Client: My target is the GGDEF domain of the oxygen sensor protein DosP from Escherichia coli.

Target sequence: VSPVVYLIGVDHIQDVIDSLGYAWADQALLEVVNRFREKLKPDQYLCRIEGTQFVLVSLENDVSNITQIADELRNVVSKPIMIDDKPFPLTLSIGISYDLGKNRDYLLSTAHNAMDYIRKNGGNGWQFFSP

Starting minibinder: MIKEIIEKFKKDIEEWFPGRSDQLIKAIEEAKSVDEALNILANAFGSAYARARKGKLNPEEVKKRFEEVVKIVEELEQ

The two are predicted to dock like this:
């Protein structure tokens, strides 16, 4: 079974860092992580990369399950993040790459391209890599 | 082998990606390896499935062809 990679970016996180500082942005990112971990299944692996992005790896080859996982990941932030009892709405852009896992650079590059495409088209969504 | 992959899935590519099929076939033809060609197909058919869920394509047909791509990938890994 080949891995599926979900590269997850928090939309507008740099604007939050620029306006409120890294400490506030980090609190929001930590809450997002906590929400992912509460829903994480035993066959899924999550890590944080580049300070503001997350990678989820799942061993899955059923396309309906892949798309369901993508919807669930995006919906983690459908309920606003609360910092000091104030709502802090965020959205996620998710790039999905189905890869044989033989070339780590290819896997990350294609997922990043898919995520960037969503961010450039309004964010708050997911897309499979497409050349 | 890439030519055989293209021939096997060409009608699906043309049907499900109108206006983009030549671009997609060219990307598969220019793939550096069979693995890359199959990854391009798998990702393209995943995107077609997303459209099928929304009623624009038949999801059962797209899922079946996605499964065929996955099976080819698994056979190459053995």
């Amino acid at each position: 079974v080949s891995p599926v990679v979900y590269l997850i970016g928090v939309d507008h996180i740099q604007d939050v860092i620029d306006s409120l500082g890294y400490a506030w942005a980090d609190q929001a990112l930590l809450e997002v992580v906590n929400r992912f971990r509460e829903k994480l299944k035993p066959d899924q692996y999550l890590c944080r990369i580049e300070g503001t992005q997350f990678v989820l790896v799942s061993l899955e080859n059923d396309v309906s399950n892949i798309t369901q996982i993508a919807d669930e990941l995006r919906n983690v932030v459908s309920k606003p993040i609360m910092i000091d009892d104030k709502p802090f709405p965020l959205t996620l852009s998710i790039g999905i790459s189905y890869d044989l896992g033989k070339n780590r650079d290819y896997l990350l590059s294609t997922a990043h391209n898919a995520m960037d495409y969503i961010r450039k088209n309004g964010g708050n969504g997911w897309q499979f890599f497409s050349p | 082998m890439i030519k055989e992959i293209i021939e096997k899935f060409k009608k699906d590519i043309e049907e499900w990606f109108p206006g983009r099929s030549d671009q997609l076939i060219k990307a598969i033809e220019e793939a550096k390896s069979v693995d890359e060609a199959l990854n391009i197909l798998a990702n393209a058919f995943g995107s077609a499935y997303a459209r099928a869920r929304k009623g624009k394509l038949n999801p059962e047909e797209v899922k079946k062809r996605f499964e065929e791509v996955v099976k080819i990938v698994e056979e190459l890994e053995q």

Consultant: Every structure and binding outcome I describe is a computed prediction, not a measurement.

Client: In round one, which direction does predicted binding move with N to F at position 43?

Consultant: Nowhere; it stays about flat. The change puts an aromatic ring in place of a small polar amide on the binder's third helix. Neither version settles into a reliable position on the target, so there are no contacts to compare. The starting design remains the running best.

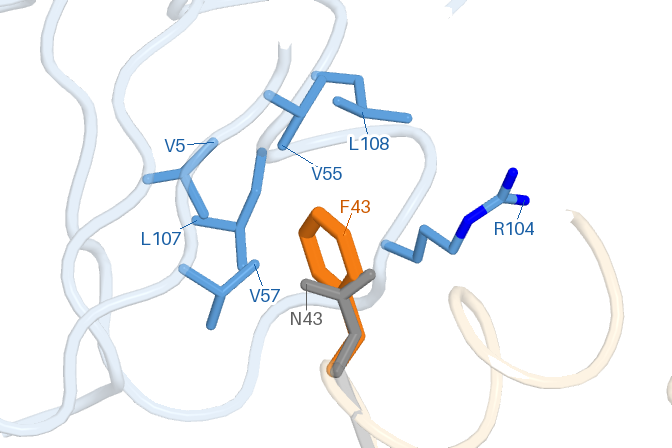
N to F at position 43, with the old binder laid onto the new pose, the old side chain gray, the new one orange, and target residues including V55, R104 and L107 blue. Dashes in these pictures mark polar contacts in a single prediction; the text goes by what most predictions agree on, which may be fewer bonds.

Client: Would ordering W to F at position 16, G to L at position 46 and V to I at position 70 give me a better binder than I have now?

Consultant: No, a worse binder is predicted. These changes shrink a ring on the binder's first helix and add hydrophobic bulk to its third and fourth. Docking stays uncertain, and I cannot assign the loss to any one of them.

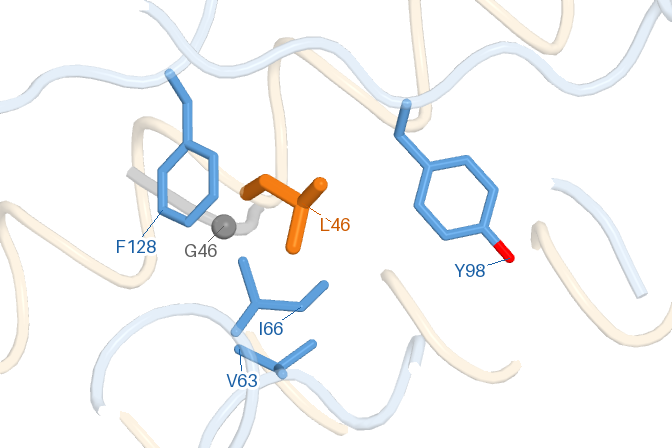
G to L at position 46, with target residues V63, I66, Y98 and F128.

Client: Characterise the binding outcome of N to W at position 43.

Consultant: Impaired binding, in the prediction. Tryptophan is bulkier still than phenylalanine, and neither ring gives the binder a definite placement. That suggests aromatic bulk is not what this position needs.

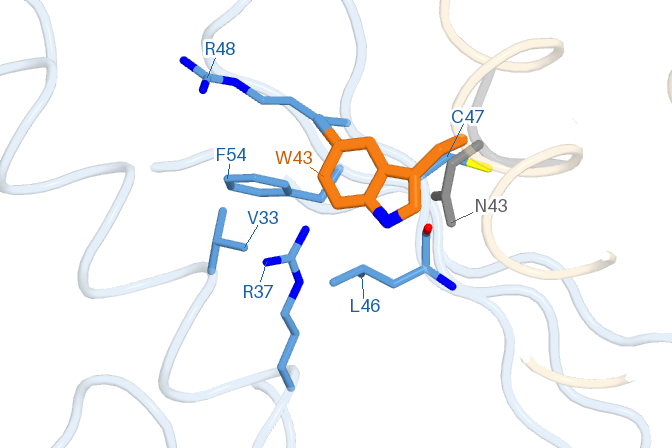
N to W at position 43, with the old binder laid onto the new pose and target residues including V33, R37 and F54.

Client: Which way does binding move with R to Y at position 20, N to L at position 39 and I to L at position 40?

Consultant: Downward, as modelled. A binder loop loses a positive charge, while the third helix gains one hydrophobic side chain and has another reshaped. The greasier surface finds no dependable site, so contacts cannot explain the decline.

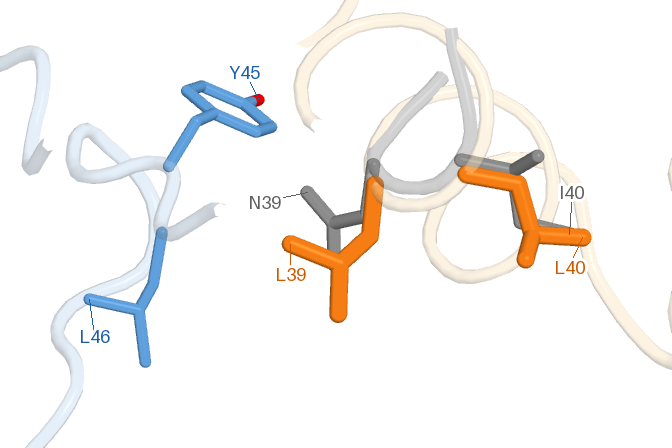
N to L at position 39 and I to L at position 40, with the old binder laid onto the new pose and target residues Y45 and L46.

Client: Would S to K at position 47 give me a better binder?

Consultant: No, an equivalent one is expected. A short hydroxyl side chain on the third helix becomes long, flexible and positive, but where the binder sits is unresolved either way. The serine stays.

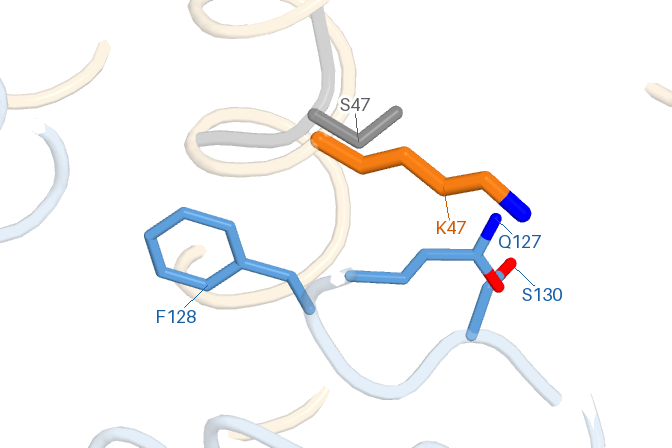
S to K at position 47, with target residues Q127, F128 and S130.

Client: Characterise the outcome of N to Q at position 39.

Consultant: Predicted binding is impaired. Glutamine keeps the amide on the third helix and extends its reach by one carbon. With no trustworthy arrangement of the two proteins, I cannot say why that hurts.

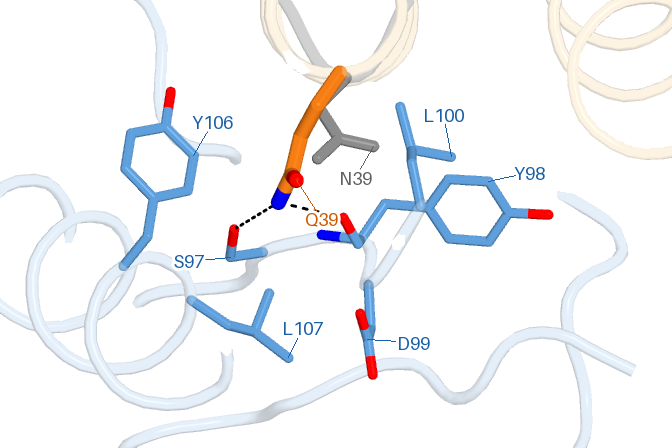
N to Q at position 39, with target residues including D99, L100 and Y106.

Client: Where does binding go with R to K at position 53?

Consultant: It is predicted to stay roughly level. This third-helix position keeps its positive charge, carried by an amine instead of a guanidinium group. Neither form docks convincingly, and the arginine is retained.

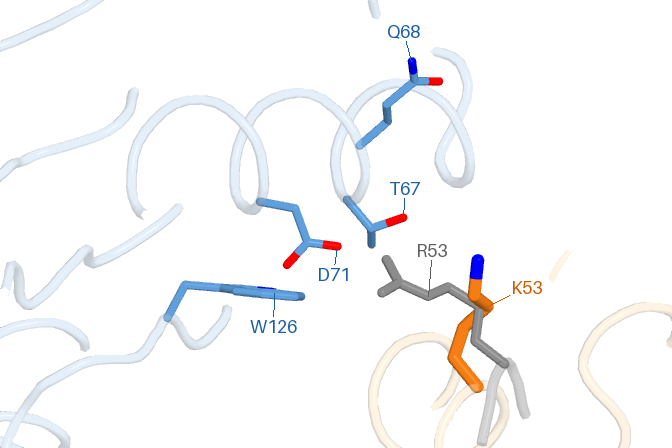
R to K at position 53, with target residues T67, Q68, D71 and W126.

Client: Would I get a better binder by ordering R to E at position 20, G to A at position 46 and F to Y at position 66?

Consultant: No, the prediction is a worse one. The changes reverse a loop charge, add a methyl group to the third helix and put a hydroxyl on a fourth-helix ring. The binding site remains unclear, and their separate effects are unknown.

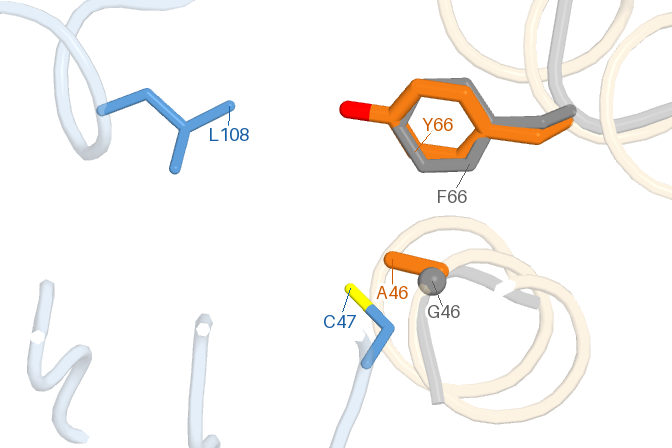
F to Y at position 66 and G to A at position 46, with the old binder laid onto the new pose and target residues C47 and L108.

Client: How would you characterise K to N at position 63?

Consultant: As impaired binding, by prediction. The fourth helix trades a long, positive side chain for a short, neutral one that is generally less suited to helices. Either difference could matter, and no reliable contacts distinguish them. The starting design is still the running best.

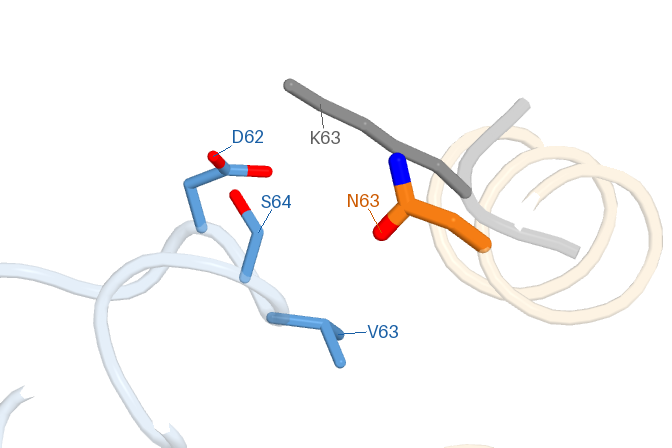
K to N at position 63, with target residues D62, V63 and S64.

Client: Which direction does binding move with N to T at position 39, E to Q at position 67 and E to D at position 77?

Consultant: Upward, in the prediction, and the previously unplaced binder now has a defined site. On its third helix, T39 rests against target D99 and Y106 and hydrogen bonds to the backbone of target L100 and G101. On its fourth helix, Q67 hydrogen bonds to the backbone of target N61, while D77 makes no consistent contact.

Threonine offers a hydroxyl for an exposed loop backbone and a methyl for packing, a compact combination that glutamine and leucine lack. That may explain its fit, but this round does not isolate it. All three changes enter the running best.

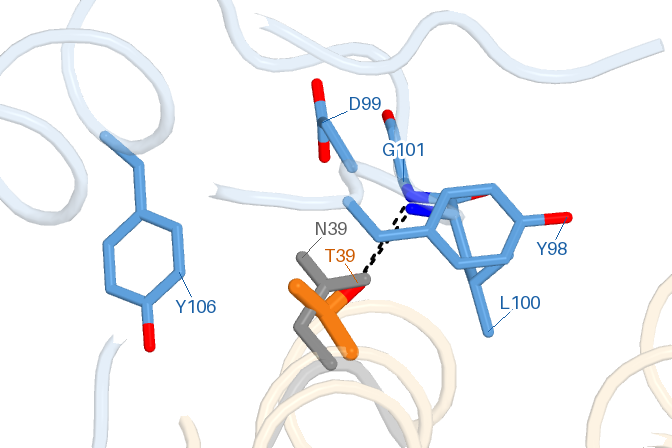
N to T at position 39, with target residues Y98, D99, L100, G101 and Y106.

Client: Would ordering S to N at position 47 give me a better binder than that?

Consultant: Yes, a far better binder is predicted. Binder S47 only grazes target F128, whereas N47 lies against that strand residue and hydrogen bonds to its backbone. The amide plausibly reaches a backbone group that serine is too short to engage. Lysine lacks that amide and brought no gain, although it was tried before the binder had a defined site. N47 is carried forward.

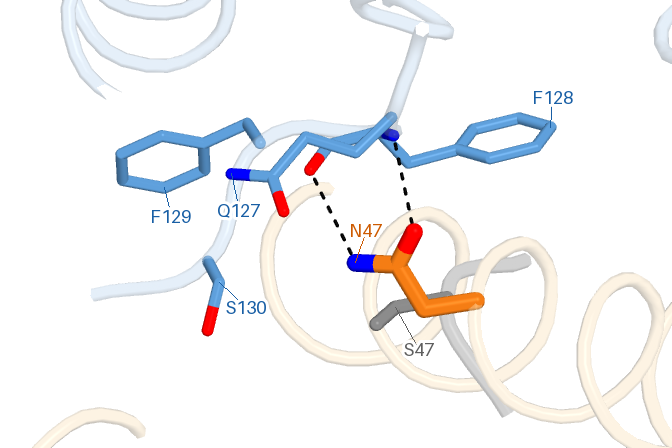
S to N at position 47, with target residues Q127, F128, F129 and S130.

Client: Characterise the binding outcome of D to N at position 35.

Consultant: Improved binding, as computed, so N35 joins the running best. Both side chains sit early in the third helix, against target G101. Elsewhere, binder N43 loses its packing with target S97, and binder R53 with target T67. These contacts do not explain the gain, though a neutral amide may be easier than a charged carboxylate to bury beside the target's loop.

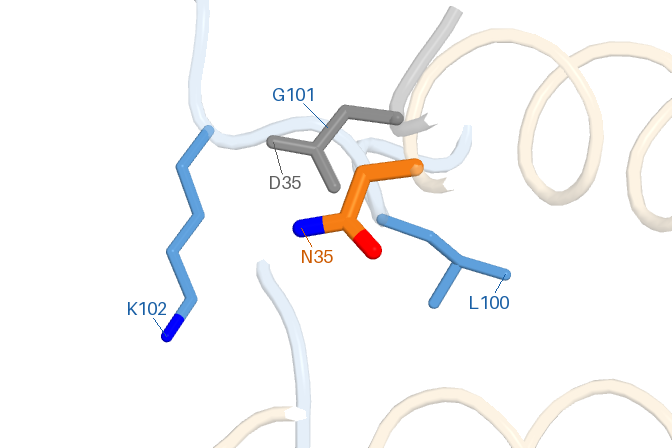
D to N at position 35, with target residues L100, G101 and K102.

Client: Which way does binding move with K to E at position 56?

Consultant: Predicted binding stays about flat. This binder loop residue has no lasting contact with the target under either charge. Elsewhere, binder T39 gains a hydrogen bond and packing with target D99, and binder R53 regains target T67, while binder A42 loses target L100. Those shifts bring no clear benefit, so K56 stays.

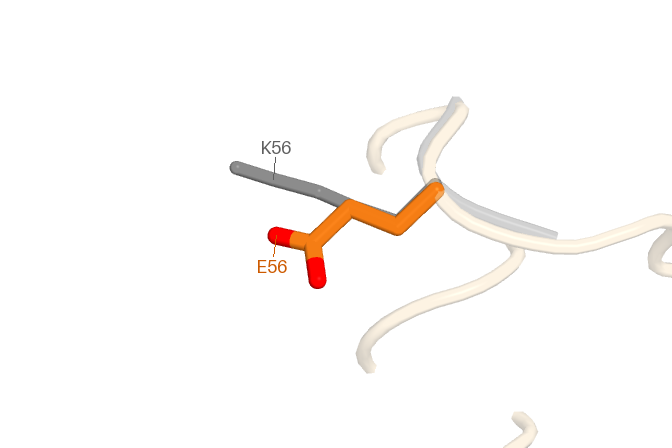
K to E at position 56, with no target residue close enough to be drawn.

Client: Would V to A at position 73 give me a better binder than I have now?

Consultant: Yes, a better one is expected. Valine and alanine both pack against target L100 from the fourth helix. With alanine, binder N35 gains a hydrogen bond to the backbone of that leucine, while binder A42 loses contact with it. The smaller side chain may let the target's loop settle more favorably, and alanine also suits helices well. A73 is kept.

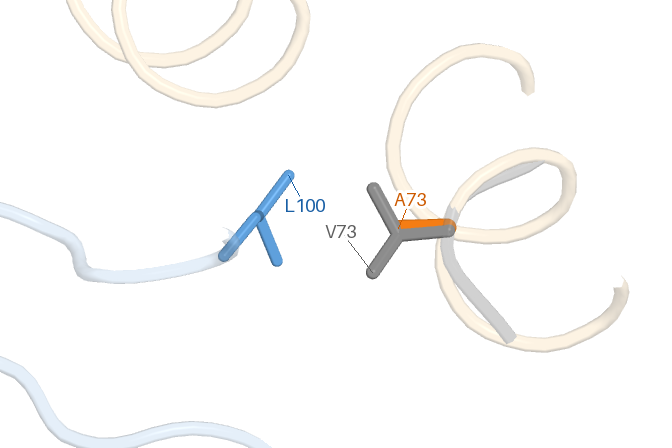
V to A at position 73, with target residue L100.

Client: Characterise the outcome of A to Q at position 27, R to V at position 53 and K to I at position 63.

Consultant: Impaired binding is predicted. On the binder's second helix, Q27 keeps alanine's packing with target P131 and adds a hydrogen bond to its backbone. However, binder R53 forms a salt bridge with target D71, and V53 holds no steady contact. Likewise, binder K63 pairs with target D62 and packs against target V63, whereas I63 only brushes those two and target S64. Binder E36 and N43 also lose their packing with target Y106 and F129, respectively.

Losing the salt bridges probably outweighs the new hydrogen bond, though the changes are not separated here. None is kept.

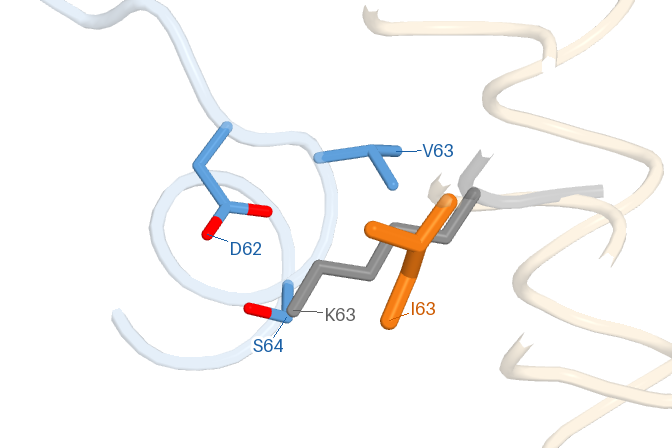
K to I at position 63, with target residues D62, V63 and S64.

Client: Which direction does binding move with R to M at position 20?

Consultant: Nowhere much, as modelled. From its loop, binder R20 hydrogen bonds to target S130 and the backbone of target P131. M20 makes no persistent contact, and binder E36 loses its packing with target Y106. I infer that these bonds add little, perhaps because water competes for them at the end of the target chain. The running best keeps R20.

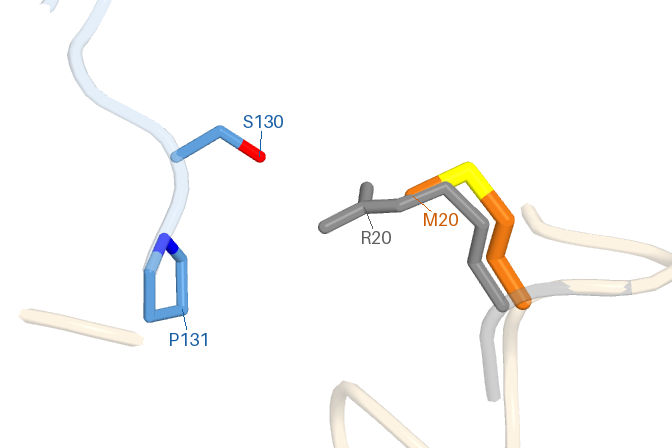
R to M at position 20, with target residues S130 and P131.

Client: Which design is best overall?

Consultant: The one from round fourteen, which carries N35, T39, N47, Q67, A73 and D77. Its predicted binding is far better than the starting design's, and its interface is modelled with confidence.

Its sequence is: MIKEIIEKFKKDIEEWFPGRSDQLIKAIEEAKSVNEALTILANAFGNAYARARKGKLNPEEVKKRFQEVVKIAEELDQ

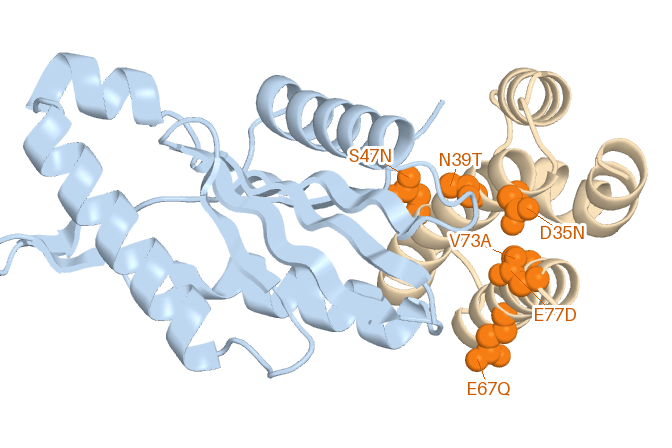
The whole final complex, with the target pale blue, the binder pale orange and the side chains that differ from the start as orange spheres.

Client: What does this target want from a binder?

Consultant: The predictions favor compact, neutral polar side chains along the binder's third helix that hydrogen bond to the target's backbone. Binder N35 and T39 engage the target's L100 and G101 loop, N43 reaches target Y98, and N47 reaches target F128. Asparagine at position 47 has the strongest support from a single change.

They also favor hydrophobic packing beside those bonds. Binder Y49 and F66 meet target V63, binder A42, F66 and V70 gather around target Y98, and binder A50 touches target W126. Against target L100, alanine is preferred to valine at position 73.

Complementary charges complete the modelled interface: binder R53 with target D71, binder K63 with target D62 and, in the final design, binder D77 with target K102. The earlier hydrogen bond from binder Q67 does not persist, and loop positions 20 and 56 appear tolerant of the single changes tried.

The predictions argue against tryptophan at position 43, glutamine at position 39 and asparagine at position 63, though all were tried before docking was reliable. They also prefer an amide to an acid at position 35 and, more tentatively, disfavor replacing the positive side chains at positions 53 and 63 with hydrophobic ones.